Side-chain changes in a minibinder designed against a DUF1854 protein

The target was a bacterial DUF1854 domain-containing protein.

Target sequence: MMVMSESDAAQGNGKPAKKHAVTPITVTHPENVDLASVRLFREPAWTLRLTIDGDRSYTRVKIVRAAPLSHPQRYVCFLDAKDEEICMFPDLKQVDEQMLQIIEEELDRRYLTSTIERVDTVRNEFGASYWEVTTNRGEREFVVQNAAENAQWLGEHRLLLVDVDGNRFEIPDLNRLDSKSLGLVEMVL

Starting binder sequence: MNYDEFIKLLKKFFKKYGLKFDPNSKKYKKLFKEFFKDFLIFGVGNYKIYFKVFLDYIKKILK

Here is the predicted structure of the unmutated complex.
């Protein structure tokens, strides 16, 4: 009963290698990457890096959602510096809290959207519109080019605007704007 | 890229994985149009990454 206790001799050595399950280096497809083998970290603080245990490392990684409008809580993808897929996970329920926090911070930053409460001015010049608005995050000035791509309806009265720098602005309901703001929006749409 | 060009590329991509689909099927038409908006608005560079993610999603709902 006594010395055969596994706790005595093997406790320090038998600890789990399973979270480091190795996928063959030369044939790891994105769909075969085990989430438990992914390590995500910032070093330096402004650089997001990713290691797949026993496979490879990436020195510059982006985190995106592949269906941010249609499935906003699913399909987290990690991209390399060439925007090629490293791996994708429909759900992240088995991610440790530190990695989850990094993922959530990166997604929040990438998909940050300011809510337009009032449109103060807008003018058109040569296929671009120039906006001055009051948002829930303060006053903003921005430029929208190529409205066919960068002014998208997300519902009957909900409008998303993407500026030339990639910043996102939303009007949740056009009909709740004051009449001046609505008139200005209608002028440029 | 317009919707027709997007669907042409998607069909070519799905053929590589042995999948056939009808983009005008009532079952999938709304999904493809929403996915087109996802790609158009939020796509990062390489459209193939979004097709791979869409492929994974479609495989799961076809089961």
């Amino acid at each position: 009963m006594m010395v055969m206790s596994e706790s005595d001799a093997a406790q320090g050595n038998g600890k789990p290698a399973k979270k480091h399950a190795v996928t063959p280096i030369t044939v790891t497809h994105p769909e075969n990457v085990d989430l438990a083998s992914v390590r995500l970290f910032r070093e330096p603080a402004w650089t997001l890096r990713l290691t797949i245990d026993g496979d490879r490392s990436y020195t510059r990684v982006k985190i995106v959602r592949a269906a941010p409008l249609s499935h906003p809580q699913r399909y987290v993808c990690f991209l390399d510096a060439k925007d090629e897929e490293i791996c994708m996970f429909p759900d992240l329920k088995q991610v440790d809290e530190q990695m989850l926090q990094i993922i959530e911070e990166e997604l929040d930053r990438r998909y940050l959207t300011s809510t337009i409460e009032r449109v103060d001015t807008v003018r058109n010049e040569f296929g671009a519109s120039y906006w001055e608005v009051t948002t829930n995050r303060g006053e903003r000035e921005f430029v929208v080019q190529n409205a066919a791509e960068n002014a998208q309806w997300l519902g009957e009265h909900r409008l998303l605007l993407v500026d030339v720098d990639g910043n996102r602005f939303e009007i949740p309901d056009l009909n709740r704007l004051d009449s001046k703001s609505l008139g200005l929006v209608e002028m440029v749409l | 890229m317009n919707y027709d060009e997007f669907i042409k590329l998607l069909k070519k991509f799905f053929k590589k994985y042995g999948l056939k689909f009808d983009p005008n099927s009532k079952k999938y038409k709304k999904l493809f149009k929403e996915f087109f908006k996802d790609f158009l608005i939020f796509g990062v560079g390489n459209y193939k990454i979004y097709f791979k993610v869409f492929l994974d999603y479609i495989k799961k709902i076809l089961k």

Every structure and binding outcome described here came from computation, and none from experiment.

Relative to the starting design, D56I, the change in the first round, strengthened the predicted association with the target. In helix 3 of the binder, the aspartate had only grazed target Y75, whereas the isoleucine lay against target E85 and M88. A nonpolar side chain probably suited the methionine and avoided placing like charges together at the glutamate. The binder also shifted, bringing its L40 to target L154 and its V44 to target N150 and Q152, while losing contacts that included a hydrogen bond from its K37 to the backbone of target W153. This variant became the incumbent, the design on which further changes were made.

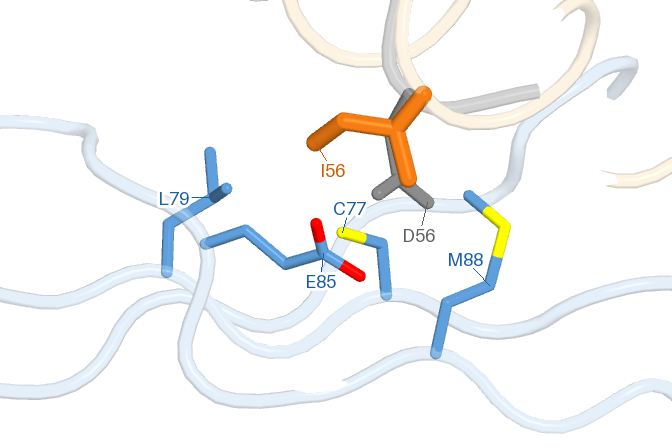
D56I beside target C77, L79, E85 and M88, with the old binder laid onto the new pose, the old side chain in gray, the new one in orange and target residues in blue. Here and below, any dashes link polar atoms that lie close in one sampled model; only those that persist from model to model count as bonds in the text.

The second round assessed N46W, and the verdict was a large predicted loss. The asparagine, in the loop between binder helices 2 and 3, had made only marginal contact with target R110. With tryptophan there, the binder could not be placed reliably on the target. The loop may have lacked room for the large ring, or depended on a backbone conformation that asparagine adopts more readily. The incumbent was kept.

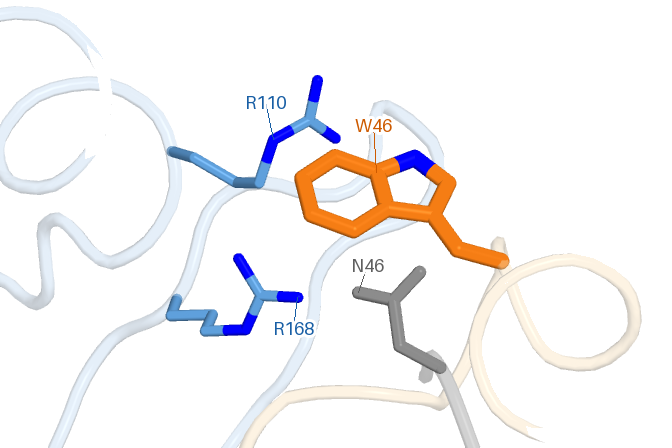
N46W, shown with target R110 and R168.

With Y28F and K63H in the third round, the binder was predicted to grip the target far worse. Neither binder Y28, in helix 2, nor the terminal K63 had held a persistent contact with the target, yet the variant yielded no dependable model of the complex. The contacts did not explain this result, and both changes were discarded.

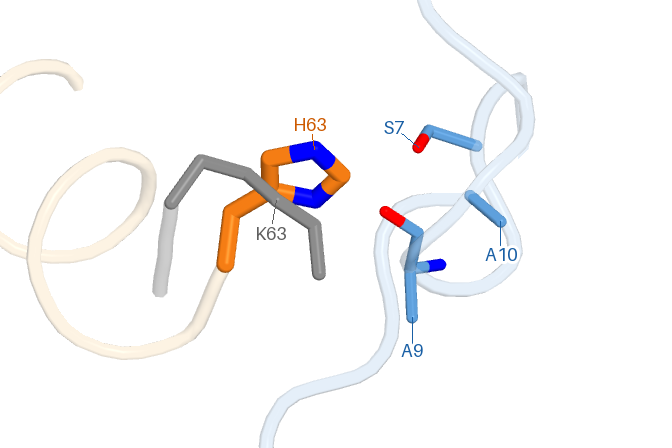
K63H with target S7, A9 and A10, the variant laid onto the earlier design's pose.

Bearing F42D, the binder of the fourth round was expected to bind less strongly. The phenylalanine, in helix 2, had rested against target P68, L69, Y111 and R168. The aspartate formed salt bridges with target R110 and R168 and a hydrogen bond with Y111, but gave up P68 and L69. The pose moved, and binder V44 parted from target N150, Q152 and L160. Charge pairing apparently could not repay the lost nonpolar packing, and the incumbent stood.

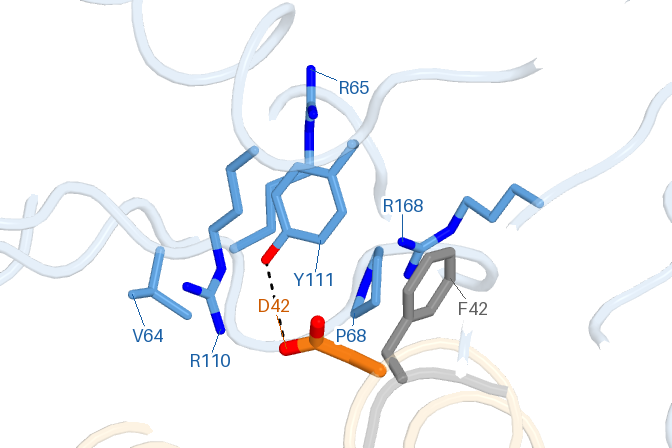
F42D among target P68, R110, Y111 and R168, with the old binder laid onto the new pose.

Introducing L55F and K59W in the fifth round gave a decline in predicted binding. Neither helix 3 position had engaged the target steadily, and the new phenylalanine did not either. The tryptophan reached target H29, and in a shifted pose binder Y17, E34 and F35 met target I25, H71 and A67, respectively. The added contacts offered no clear reason for the decline, but showed that touching more of the target need not improve a design. The pair was dropped.

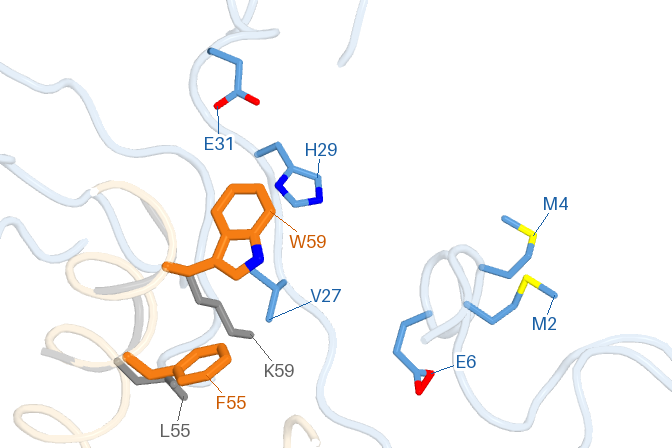
K59W and L55F, with target residues including V27, H29 and E31.

The sixth round concerned F42V and K52H, which together hurt modelled binding. The smaller valine kept target P68 and Y111 but no longer reached L69 or R168. In binder helix 3, K52 had formed a salt bridge with target E84 and a hydrogen bond to the backbone of D83, whereas the shorter, largely neutral histidine scarcely met either. Either loss could have accounted for the result, and neither change was retained.

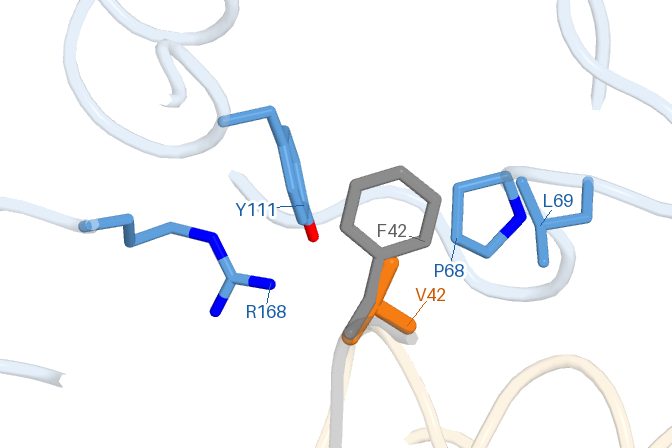
F42V, shown with target P68, L69, Y111 and R168.

Compared with the incumbent, I49L and V53I in the seventh round strengthened the computed association. Both lay in helix 3. The leucine kept the contact with target D83, while the isoleucine stayed on target V64 and A66 without the valine's contacts to C77 and L79. Nearby, binder K52 gained packing against target D83 and a hydrogen bond to the backbone of K82. Binder I41 replaced V44 against target L160, and binder K60 lost a salt bridge with target E85. The helix may have settled more favorably, although neither change could be credited alone. Both entered the new incumbent.

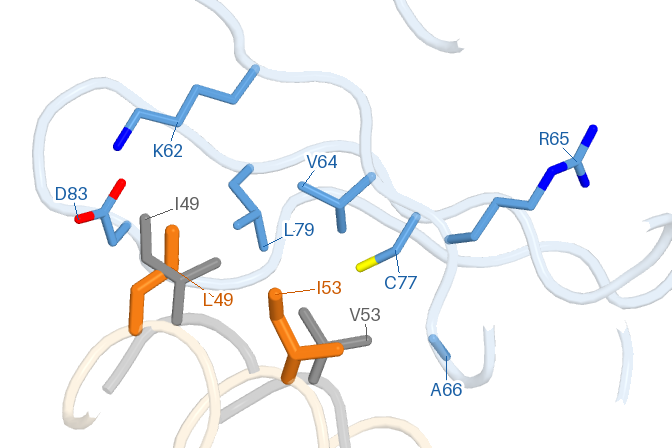
V53I and I49L beside target V64, A66, C77, L79 and D83.

The eighth round assessed K11S and K63Q, and the verdict was a predicted loss. Position 11, in binder helix 1, had no lasting contact with the target before or after. Binder K63 by now formed a salt bridge with target E31, which the uncharged glutamine could not keep, and binder D38 lost its hydrogen bond to target S70. These polar losses were a plausible cause, though an effect of K11S could not be excluded. The incumbent remained.

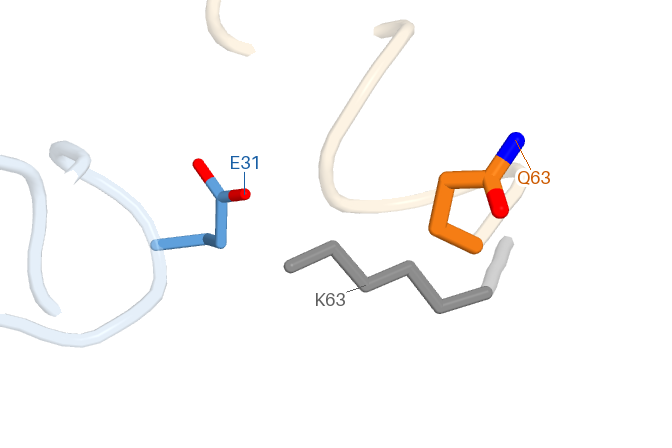
K63Q, shown with target E31.

With E34N and Y57W in the ninth round, the binder gripped the target worse in the prediction. The asparagine, in helix 2, settled against target S70, which the glutamate had only brushed. The tryptophan, in helix 3, kept the tyrosine's contacts with target A66, A67 and Y75 and added H71 and M88. However, binder Y50 left target P68 and binder K60 left target P90, so the larger ring may have gained its contacts at its neighbors' expense. The variant was set aside.

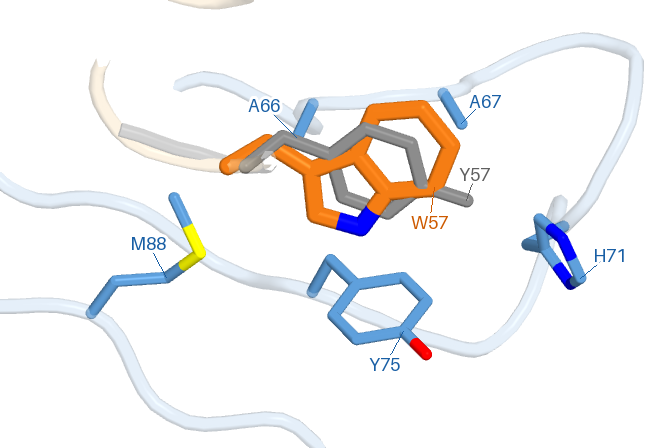
Y57W among target A66, A67, H71, Y75 and M88.

Bearing F42D and Y57I, the binder of the tenth round was predicted to bind far less strongly. The changes removed the aromatic ring that had covered target P68, L69, Y111 and R168 and the one that had covered A66, A67 and Y75. No trustworthy bound arrangement emerged. F42D had already been unfavorable alone, and losing both rings probably left too little packing around the target's A66 to L69 loop. The incumbent was unchanged.

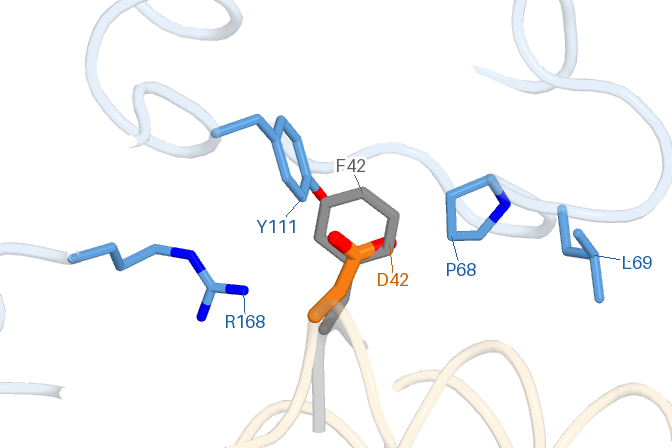
F42D, shown with target P68, L69, Y111 and R168.

Introducing D38N and K63Q in the eleventh round produced a decline in computed binding. In helix 2, the asparagine preserved the aspartate's packing on target P68 and L69 and its hydrogen bond to the L69 backbone, but lost the contact with A67 and the hydrogen bond to S70. A carboxylate may have been the better acceptor for this loop. Since K63Q again removed the salt bridge to target E31, the cost could not be assigned to either change, and neither was kept.

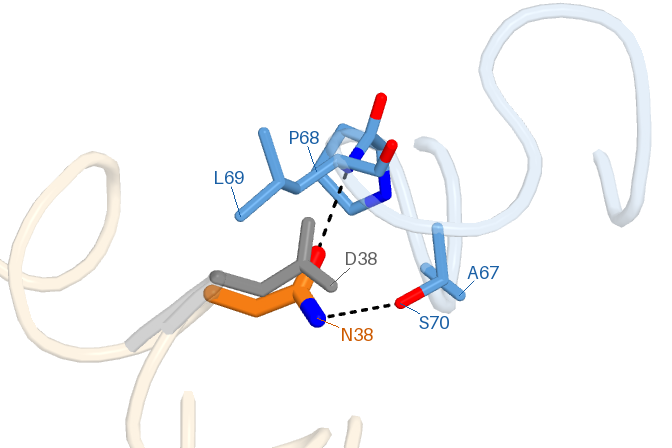
D38N beside target A67, P68, L69 and S70.

The twelfth round turned to I56W, which hurt predicted binding. The isoleucine had fitted against target C77, E85 and M88, whereas the tryptophan lay on L79, E84 and E85. Despite some gains elsewhere, binder I41 lost target L160, and binder V44 lost target N150 and V162. The ring was probably too large for the site by C77 and M88, suggesting that shape mattered here as well as hydrophobicity. The isoleucine stayed.

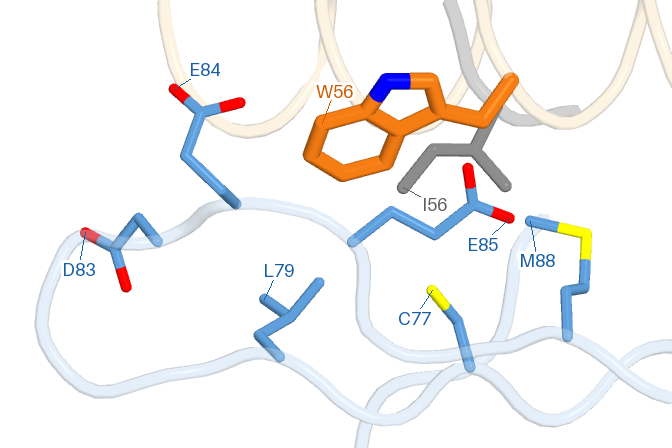
I56W among target C77, L79, E84, E85 and M88.

Relative to the incumbent, L40A and I56R in the thirteenth round greatly weakened the modelled association. Binder L40, in helix 2, had only skimmed target Q152, L154 and L160, while binder I56 had been seated against target C77, E85 and M88. The variant's position on the target was too uncertain to interpret. A long, charged arginine may have suited that partly nonpolar site poorly, even with a glutamate nearby, but the alanine could also have contributed. Both were discarded.

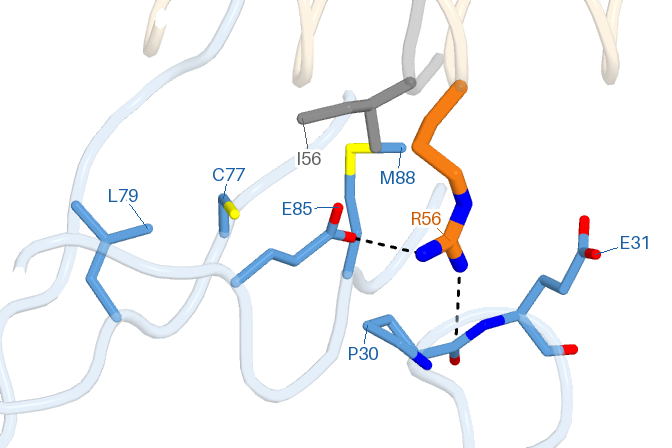
I56R with target residues including C77, L79, E85 and M88.

The fourteenth round assessed F42L and I61N, and the computed verdict was a loss. Like valine before it, leucine at binder position 42 held target P68 and Y111 but not L69 or R168. Near the end of helix 3, the isoleucine had packed against target Y75, which the polar asparagine hardly reached. Each change thinned the packing, a likely reason for the outcome, and the incumbent was retained.

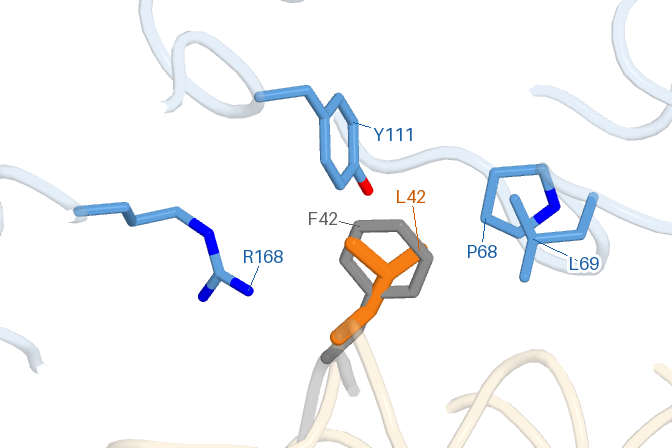
F42L beside target P68, L69, Y111 and R168.

With I41V and V44K in the fifteenth round, the binder was predicted to grip the target better. The valine, in helix 2, kept target L69 and L160 and the hydrogen bond from its own backbone to R168, and added packing against Q152 and R168. In the following loop, the lysine exchanged packing on target N150, Q152 and V162 for a salt bridge with E149 and a hydrogen bond with N150. Binder M1 and L40 also engaged target E149, and binder K37 regained the backbone of target W153, though a few other contacts lapsed. A positive charge plausibly suited this polar, acidic patch, but the changes were not tested separately. Both were carried into the new incumbent.

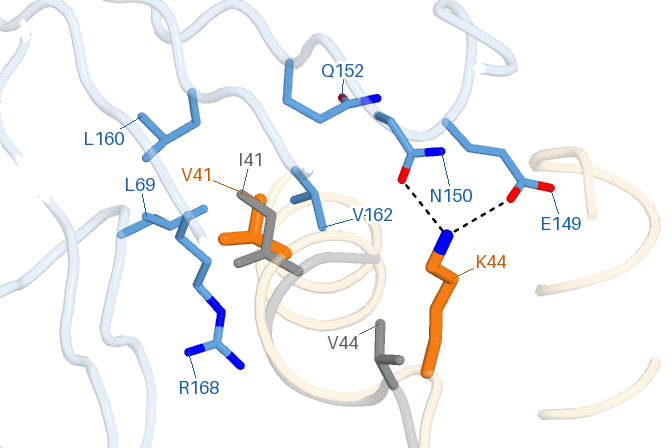
I41V and V44K with target L69, E149, N150, Q152, L160 and R168, the old binder laid onto the new pose.

Bearing L40I and F42I, the binder of the sixteenth round was expected to bind far less strongly. Each isoleucine touched the same target residues as its predecessor, so those contacts did not explain so large a fall. Elsewhere, binder K44 lost its salt bridge with target E149, binder Y57 left target A67, and binder D38 traded packing on target P68 for hydrogen bonds to S70. Side chains branched close to the backbone may have disturbed the end of helix 2. The incumbent stood.

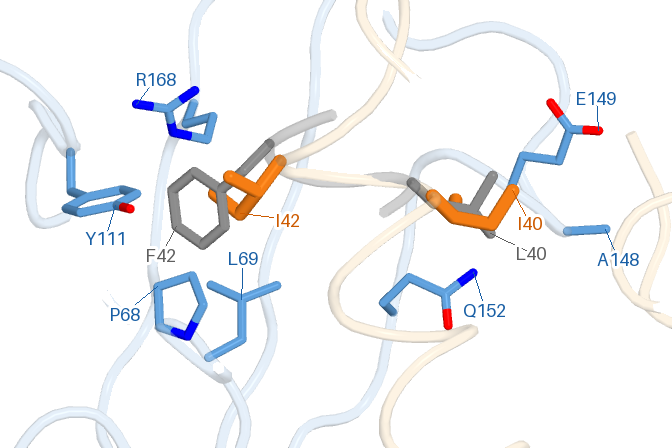
F42I and L40I among target P68, L69, Y111, E149 and R168.

Introducing Y50W and Y57F in the seventeenth round brought a decline in predicted binding. In helix 3, the tryptophan packed against target P68 and Y111, where the tyrosine had only grazed Y111. The phenylalanine at binder position 57 kept target A66 and Y75 but lost A67. The missing hydroxyl or the added bulk at position 50 might have been responsible, and neither change was adopted.

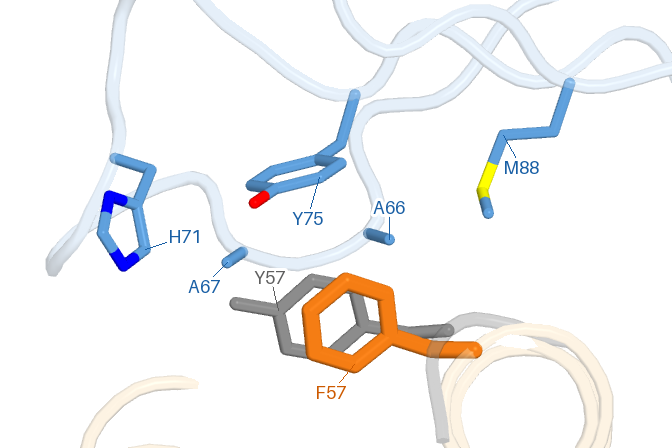
Y57F beside target A66, A67, H71, Y75 and M88.

The eighteenth round concerned D38E and K60Y, which left modelled binding about the same. The glutamate preserved the aspartate's contacts with target A67, P68 and L69 and added hydrogen bonds to the backbone and side chain of S70. The tyrosine, in helix 3, kept the lysine's contacts with target M88 and P90 and added Y75. The pair appeared to be tolerated, but its extra contacts brought no evident benefit, and the incumbent was kept.

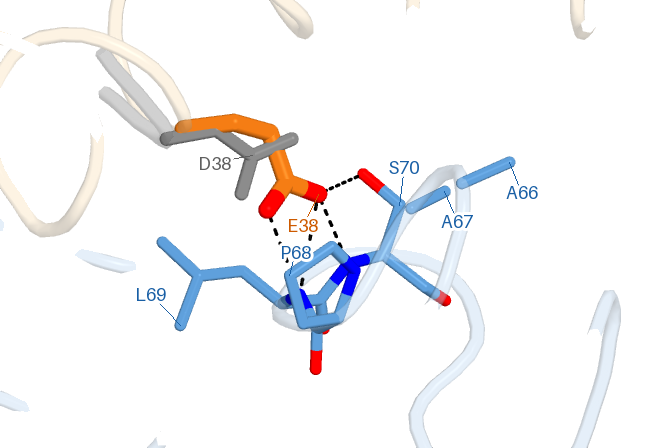
D38E beside target A66, A67, P68, L69 and S70.

The best design overall was that of the fifteenth round, which carried I41V, V44K, I49L, V53I and D56I. It was predicted to bind far better than the starting design, and its interface was modelled with confidence.

Final binder sequence: MNYDEFIKLLKKFFKKYGLKFDPNSKKYKKLFKEFFKDFLVFGKGNYKLYFKIFLIYIKKILK

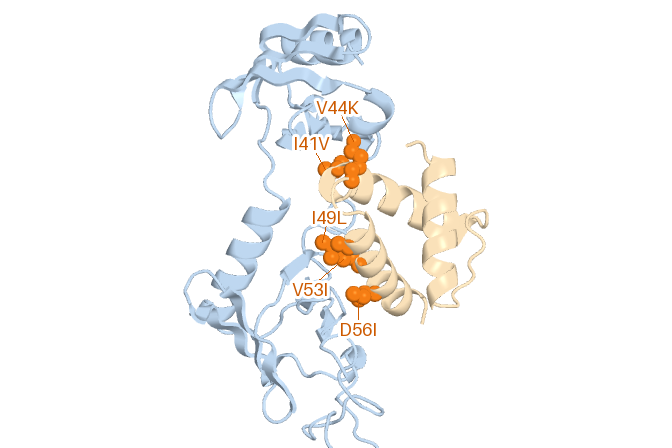
The whole final complex, with the target in pale blue, the binder in pale orange and the side chains that differ from the start as orange spheres.

Taken together, the predictions favored a binder that held the target's A66 to L69 loop with helices 2 and 3. In helix 2, they favored an acidic residue at position 38, hydrogen-bonded to the backbone of target L69, a compact nonpolar residue at 41, and phenylalanine at 42 against target P68, L69, Y111 and R168. Every variant lacking that phenylalanine fared worse, although only aspartate was tested alone. In the binder's adjoining loop, lysine at 44, introduced together with valine at 41, complemented target E149 and N150, and asparagine at 46 was much preferred to tryptophan.

Along helix 3, the predictions favored medium-sized aliphatic side chains at 49, 53 and 56, most clearly isoleucine at 56 against target C77, E85 and M88. Paired changes also suggested keeping binder K52 beside target D83 and E84, binder Y57 over target A66, A67 and Y75, and binder I61 against target Y75. The choices to avoid were smaller or charged residues at 42, charge or great bulk at 56, and large rings added merely to extend contact, since every variant with a new tryptophan was predicted to bind less well than the design it came from.